The starting design was a 63-residue helical minibinder, modelled against a fungal (Dikarya) carbohydrate kinase FGGY N-terminal domain-containing protein.

Target sequence: MAPSEFSMRLQRGITGGFAPPTPDLIIMIDASNNNLRIAIAKREDGTPNLAPPASNTVAIADHEAVIDELHGILKEVPTEQPPGSEDIYGLDTSIAWQSDDLEWWNGGPQGCSGGQSFVQAQDQDKKKFKRAVEIIKEIAGEK

Starting binder: MTEDEALEELQTLMIQMLGGNVTPEIIERGRRLAKMLLPQQKRFFMREYDFIEKKYREYLASQ

Co-folded model of the target and the binder:
């Protein structure tokens, strides 16, 4: 069963090392009261800053199956160790998730330092993480 | 202000910070808004704010 309450962030642009990263896509989704509140910000090519966010609200019921799939993926895939060391999925993308039963994030908003992780993703984990990214974009209407 | 309005503003402030606009005013406002949310939401946003603030303070200290 998909959780009825959760918060999450997807961020593309997590490289930066010591400096804070400069993301080009941020998706935030917050589920409560049977609704998803979605905010999306993108940086257009040739511009220095993220555009003002676009936001909308949709029913959780419209996306229940893919939310359940997303939650299941995050319960099964690893994160880098130490936290923030390496982009082990190679997609320059961070997902952060919080629900009552699960706290999961990779990279984080501070980005990856460029160090080495002693935890690596297997091929099947990489496919699952890529699917998780696709689900989040689908829910947010981003392609 | 409603809980829904607080969440909308908080998402906007978070996006501003992630885009590089990190100021004491934005941090303080965001932390106040997060305290108005449900406990799970509050944990998420407070954790995210802690990470962003720490990285930015460390970066600025190194300049």
């Amino acid at each position: 069963m998909a959780p009825s309450e959760f918060s999450m962030r997807l961020q593309r642009g997590i490289t930066g090392g010591f400096a804070p990263p400069t993301p080009d896509l941020i998706i935030m989704i917050d589920a409560s009261n049977n609704n998803l509140r979605i905010a999306i910000a993108k940086r257009e090519d040739g511009t220095p800053n993220l555009a003002p966010p676009a936001s909308n609200t949709v029913a959780i019921a419209d996306h229940e199956a893919v939310i359940d799939e997303l939650h299941g993926i995050l319960k099964e895939v690893p994160t880098e160790q130490p936290p923030g060391s390496e982009d082990i999925y190679g997609l320059d993308t961070s997902i952060a998730w919080q629900s009552d039963d699960l706290e999961w994030w990779n990279g984080g908003p501070q980005g990856c330092s460029g160090g080495q992780s002693f935890v690596q993703a297997q091929d099947q984990d990489k496919k699952k993480f890529k699917r998780a990214v696709e689900i989040i974009k689908e829910i947010a209407g981003e392609k | 202000m409603t809980e829904d309005e607080a969440l909308e503003e908080l998402q906007t402030l978070m996006i501003q910070m992630l885009g590089g606009n990190v100021t004491p005013e934005i941090i303080e406002r965001g932390r106040r808004l997060a305290k108005m949310l449900l406990p799970q939401q509050k944990r998420f946003f407070m954790r995210e704010y802690d990470f962003i603030e720490k990285k930015y303070r460390e970066y600025l200290a190194s300049q």

It lay with helices 1 and 3 across the target's strands. On helix 1, Asp4 and Glu8 formed salt bridges with target Arg37, while Gln11, Met14, Ile15 and Leu18 covered the area around target Ile26 and Met28. On helix 3, Phe44 rested against target Ser7, Met8, Ala96 and Gln98, and Arg43, Arg47 and Glu48 paired with target Asp100, Glu103 and Arg9, respectively. The far end of that helix reached the target loops around Pro109 and Pro20. Every structure and binding outcome here came from computation, not experiment.

## Candidate 1

What F45L/E48D/Y59E did, basically, was leave predicted binding as it was. Binder Leu45 only grazed target Met28, where phenylalanine had made proper contact, and Glu59 gave up the tyrosine's hold on target Phe18, Ala19 and Pro20. The shorter Asp48 kept the salt bridge to target Arg9. The lost contacts apparently mattered little in this setting, and the starting design remained the incumbent.

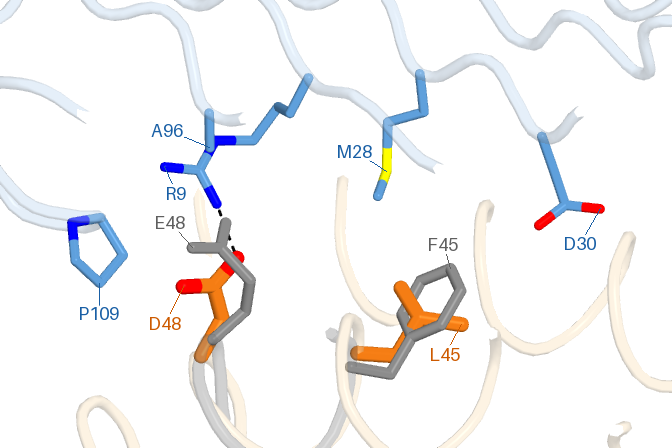
E48D and F45L near target Arg9, Met28 and Pro109, with old side chains gray, new ones orange and target residues blue. These views use one predicted model apiece and draw its polar contacts as dashes; the description keeps to bonds found in a majority of the models.

## Candidate 2

For the E8A/L18I/F45Y variant, the predicted strength of binding grew. Binder Tyr45 stayed against target Met28 and added a hydrogen bond to target Asp30, which its hydroxyl makes possible. Ile18 kept the leucine's contacts with target Ile26 and Pro109 and also reached target Gln11 and Pro23. Ala8 still touched target Arg37, though without a salt bridge. The new hydrogen bond and broader packing were both plausible contributors. All three replacements were carried forward in the new incumbent.

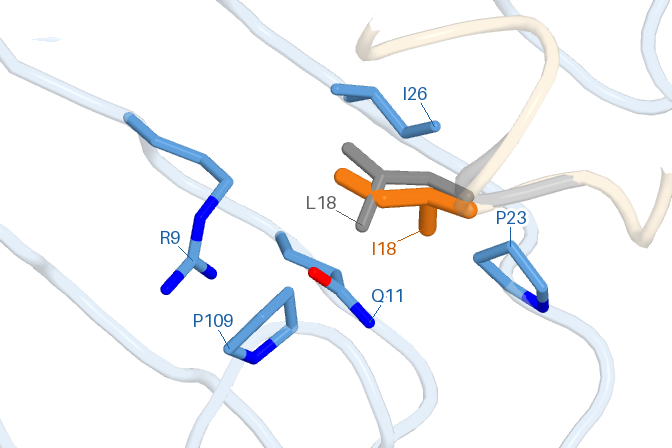
L18I among target Gln11, Pro23, Ile26 and Pro109.

## Candidate 3

The Q11K/I15F/I52G form of the binder was predicted to grip the target far less tightly. Binder Lys11 made a salt bridge to target Asp30 but lost the glutamine's side-on contact with target Arg37 and Ala39. Phe15 touched more of the target's strands than isoleucine had, while Gly52 let go of target Pro109. Glycine also tends to destabilize helices, which may have outweighed the added contacts.

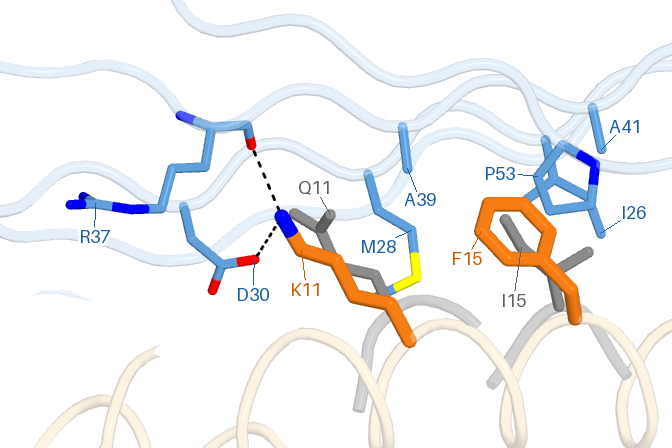
I15F and Q11K beside target Ile26, Met28, Asp30, Arg37 and Ala39.

## Candidate 4

What I15V/E48R/K55I did was sharply reduce predicted binding. The smaller Val15 of the binder no longer reached target Ile26 or Met28. Arg48 abandoned target Arg9 for target Asp30, and Ile55 moved from target Gln110 to Trp105 as the whole binder settled differently. Putting a positive charge where an acid had faced arginine could well have driven that rearrangement.

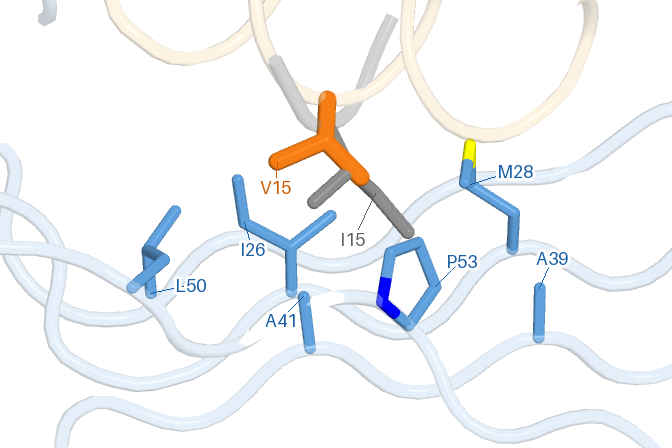
I15V with target Ile26, Met28, Ala41 and Pro53.

## Candidate 5

For F44I/E48V, the computed strength of binding shrank a great deal. Binder Phe44 had spread across target Ser7 to Arg9 and Ala96 to Gln98, whereas isoleucine reached only Ser7 and Gln98. Val48 lost both the salt bridge to target Arg9 and the contact with target Pro109. This stretch seemed to suit a broad ring and a carboxylate, although the two losses could not be weighed separately.

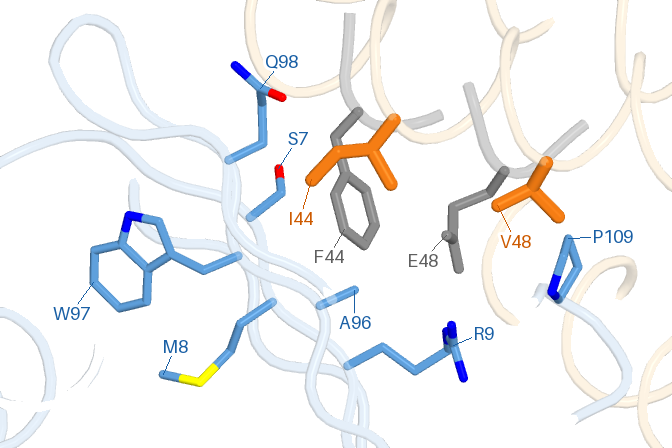
F44I and E48V facing target Ser7, Arg9, Ala96, Gln98 and Pro109.

## Candidate 6

The G19A/Y45F/I52P form gripped much less tightly in the prediction. Binder Ala19, like the glycine before it, hardly met the target. Phe45 stayed against target Met28 and Asp30 but could not hydrogen-bond to the latter. Pro52 lost contact with target Pro109, and because proline lacks a backbone NH, it probably strained helix 3 as well.

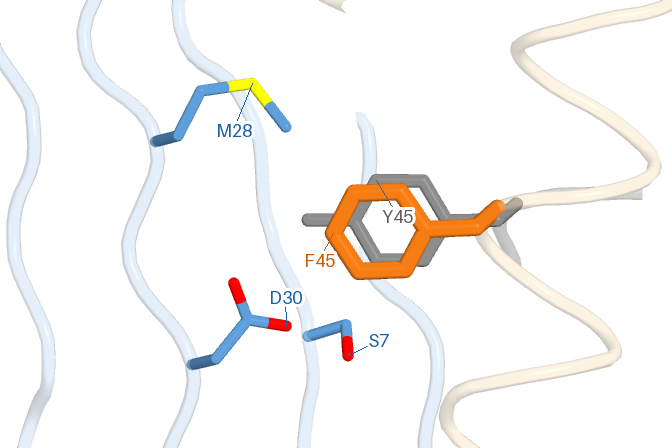
Y45F next to target Ser7, Met28 and Asp30.

## Candidate 7

What I18D/E48A did was cut predicted binding severely. The binder could not be placed reliably, so there were no new contacts to interpret. Its Ile18 had sat among target Pro23, Ile26 and Pro109, a greasy spot that would be expected to suit aspartate poorly, and Ala48 had no charge to offer target Arg9.

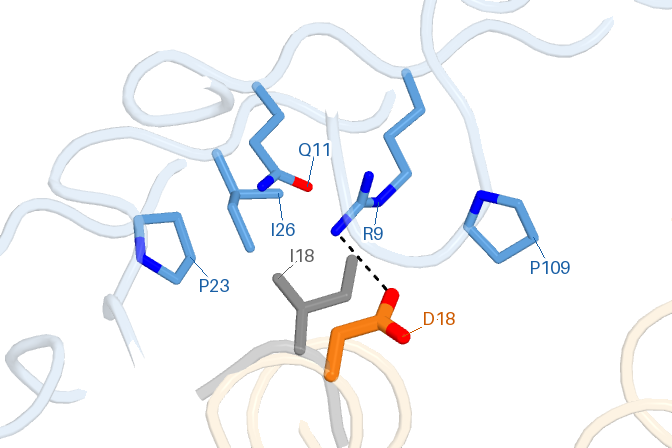
I18D with target Arg9, Pro23, Ile26 and Pro109.

## Candidate 8

For the L7F/G19F/E48Q variant, modelled binding strength fell steeply. Both new rings found partners, binder Phe7 at target Asp30 and Arg37 and binder Phe19 at target Pro23 and Leu50. However, Gln48 reduced the salt bridge with target Arg9 to a hydrogen bond, and binder Ala8 and Gln11 came away from target Arg37. Glutamine is close to glutamate in shape, so the missing charge was a reasonable suspect, as was the added bulk.

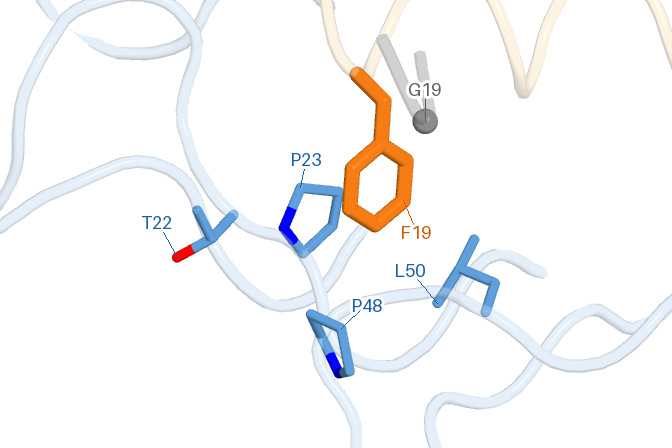
G19F near target Pro23 and Leu50.

## Candidate 9

The I18R/Q41P form was predicted to hold the target far more loosely. Binder Arg18 gave up the isoleucine's hydrophobic contacts and lay close to target Arg9, a like charge. Pro41 lost the glutamine's hydrogen bond to the backbone of target Ala31, and neighbouring binder Gln40 slipped off target Ser99 and Asp100. Repulsion and a disturbed helix 3 were both possible causes on this incumbent.

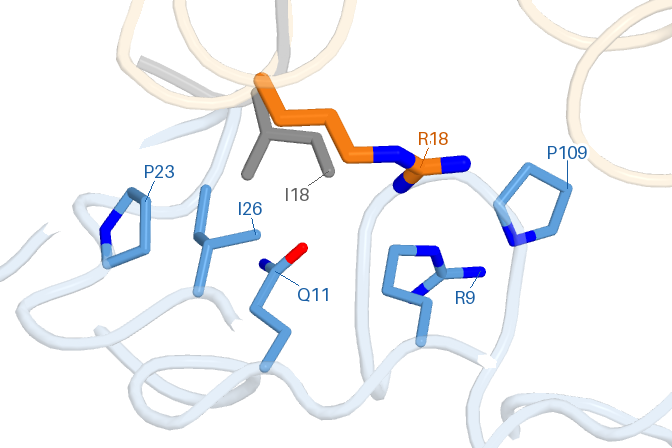
I18R with target Arg9, Gln11, Ile26 and Pro109.

## Candidate 10

What Q40T/Q41L did, basically, was reduce predicted binding by a wide margin. Binder Gln40 had hydrogen-bonded to target Gln98 and Asp100, and Gln41 to the backbone of target Ala31. Neither new side chain kept a lasting contact, and the binder took up a different position. Threonine was probably too short for the job, and leucine has no polar group.

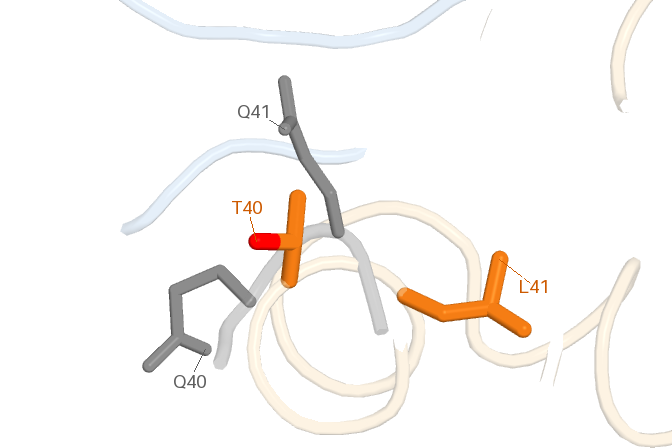
Q40T and Q41L, with the old binder laid onto the new pose and no target residue near enough to draw.

## Candidate 11

For L7K/Y45F/E48D, the expected strength of binding dropped heavily. Binder Lys7 stayed by target Asp30 and gained a hydrogen bond to target Ser32, but binder Asp4 lost its salt bridge to target Arg37. Phe45 again dropped the hydrogen bond to target Asp30. Since Asp48 still paired with target Arg9, as it had in candidate 1, the other two replacements looked the likelier causes.

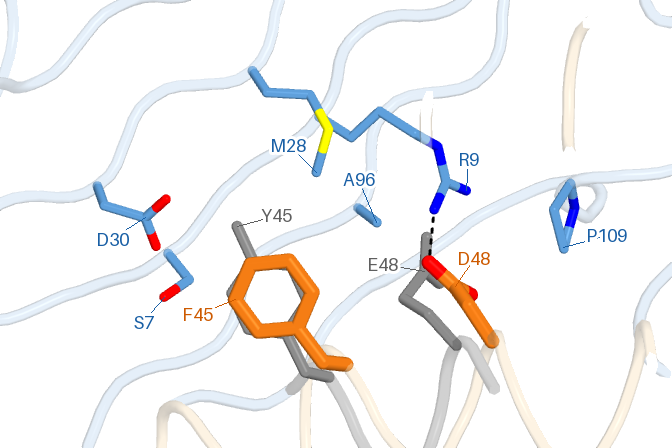
E48D and Y45F opposite target Arg9, Met28, Asp30 and Pro109.

## Candidate 12

The D4E/Q11L/Q41L form gripped the target less tightly in the model. Binder Glu4 traded the salt bridge to target Arg37 for a hydrogen bond to target Asn33. Leu11 still touched target Met28 but could not reproduce the glutamine's hydrogen bonds to target Asp30 and the Arg37 backbone. Leu41 lost its link to target Ala31. The binder moved on the surface, suggesting that these polar contacts had helped to position it.

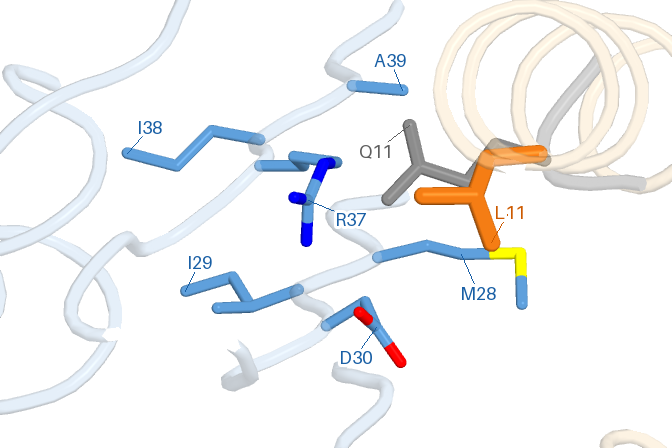
Q11L over target Met28, Asp30, Arg37 and Ala39.

## Candidate 13

What A8E/Y45F did was lower predicted binding. This undid two replacements from candidate 2 while keeping Ile18. Binder Glu8 only brushed target Arg37, without recovering its salt bridge, and Phe45 kept target Met28 but lost Asp30. Tyr45, Ala8 or both therefore seemed to contribute to the incumbent's advantage.

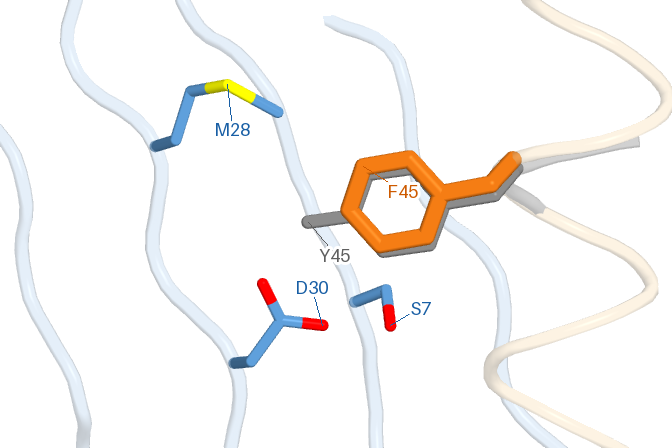
Y45F alongside target Met28 and Asp30.

## Candidate 14

For the Q41P/I52V variant, predicted binding strength shrank markedly. Binder Val52 kept the contact with target Pro109 and added Gln110. Pro41 lost the hydrogen bond to target Ala31, and binder Phe44 and Arg47 both came off target Trp97. The proline may have unsettled this part of helix 3, but the contacts did not fully explain so large a drop.

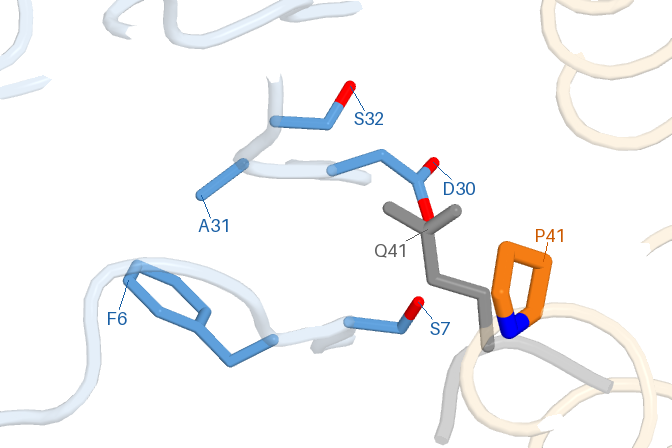
Q41P near target Ser7, Asp30, Ala31 and Ser32.

## Candidate 15

The Y49L/F51M form was predicted to grip the target more tightly. Binder position 49 had no regular target partner before or after, and Met51 lay against target Trp105 and Pro109 just as the phenylalanine had. Elsewhere, binder Ile15 gained target Ala39 and Gln40 gained target Phe6, while Gln41 lost its bond to target Ala31. Flexible methionine may have let the helix seat better, though the contacts gave no clear reason. This became the incumbent, with both replacements retained.

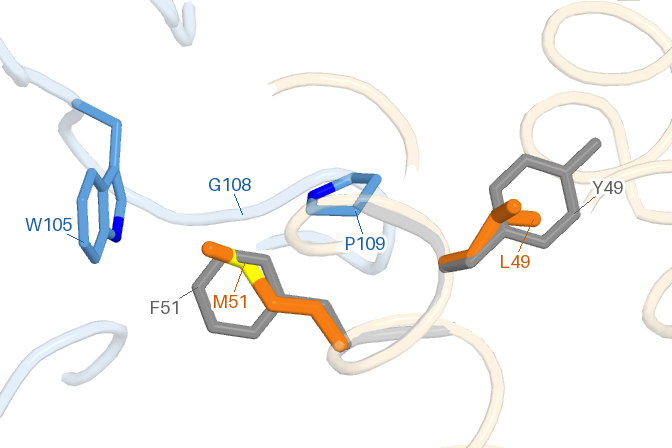
F51M and Y49L with target Trp105, Gly108 and Pro109.

## Candidate 16

What I18R/Q41P/K55R did was leave predicted binding about where it was. Binder Arg18 again approached target Arg9, this time also hydrogen-bonding to target Gln11. Pro41 replaced a glutamine that now hardly touched the target. Arg55 lay against target Pro109 and made a backbone hydrogen bond to target Gln110, while binder Lys54 and Glu58 joined in on that loop.

I18R/Q41P had fared badly in candidate 9, so its cost evidently depended on context. The added loop contacts may have compensated, or Gln41 may have had less to lose. The incumbent stayed.

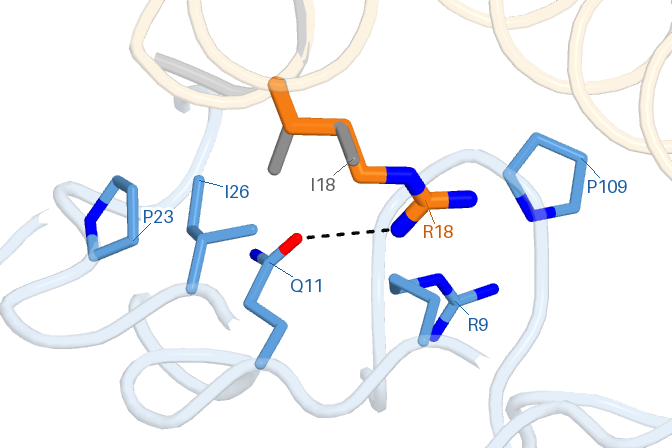
I18R beside target Arg9, Gln11, Pro23 and Ile26.

## The resulting design

The best design overall was candidate 15, carrying E8A/L18I/F45Y/Y49L/F51M. Its predicted binding was far better than that of the start, and its interface was modelled with confidence.

Final binder: MTEDEALAELQTLMIQMIGGNVTPEIIERGRRLAKMLLPQQKRFYMRELDMIEKKYREYLASQ

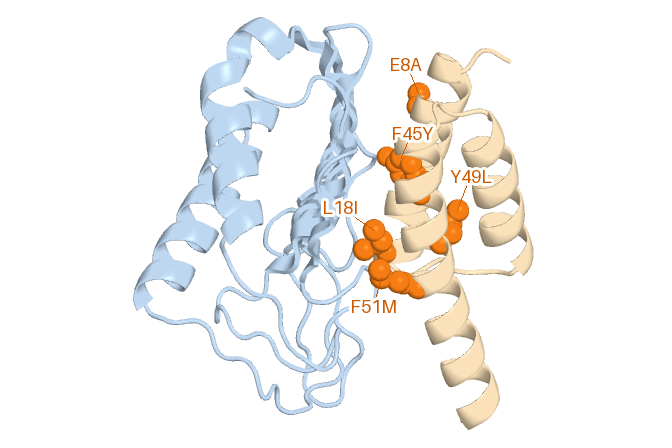
The final complex, with the target pale blue, the binder pale orange and side chains that differ from the start as orange spheres.

## What this target wants

Replacements always came in groups, so preferences at single positions are inferences. On binder helix 3, the predictions favored an acid at 48 facing target Arg9: aspartate kept the salt bridge, whereas every candidate that removed the negative charge did far worse. They also favored a broad ring at 44 over target Ala96 to Gln98, and tyrosine at 45 to cover target Met28 while hydrogen-bonding to Asp30. Binder Gln40 supplied polar reach, and Met51 and Ile52 gave hydrophobic cover around target Trp105 and Pro109. Binder Arg43 and Arg47, never varied, paired with target Asp100 and Glu103.

On binder helix 1, the favored arrangement was Asp4 paired with target Arg37, Gln11 bonding to target Asp30 and the Arg37 backbone, and medium-sized hydrophobes at 7, 15 and 18. Alanine was enough at 8.

The predictions argued against glycine or proline at binder position 52, shortening Gln40, and swapping the polar Gln11 for leucine. Charge at 18 and proline at 41 were risky, tolerated only in one combination. Extra bulk on helix 1 added contacts, but the candidates carrying it were predicted to bind much more weakly.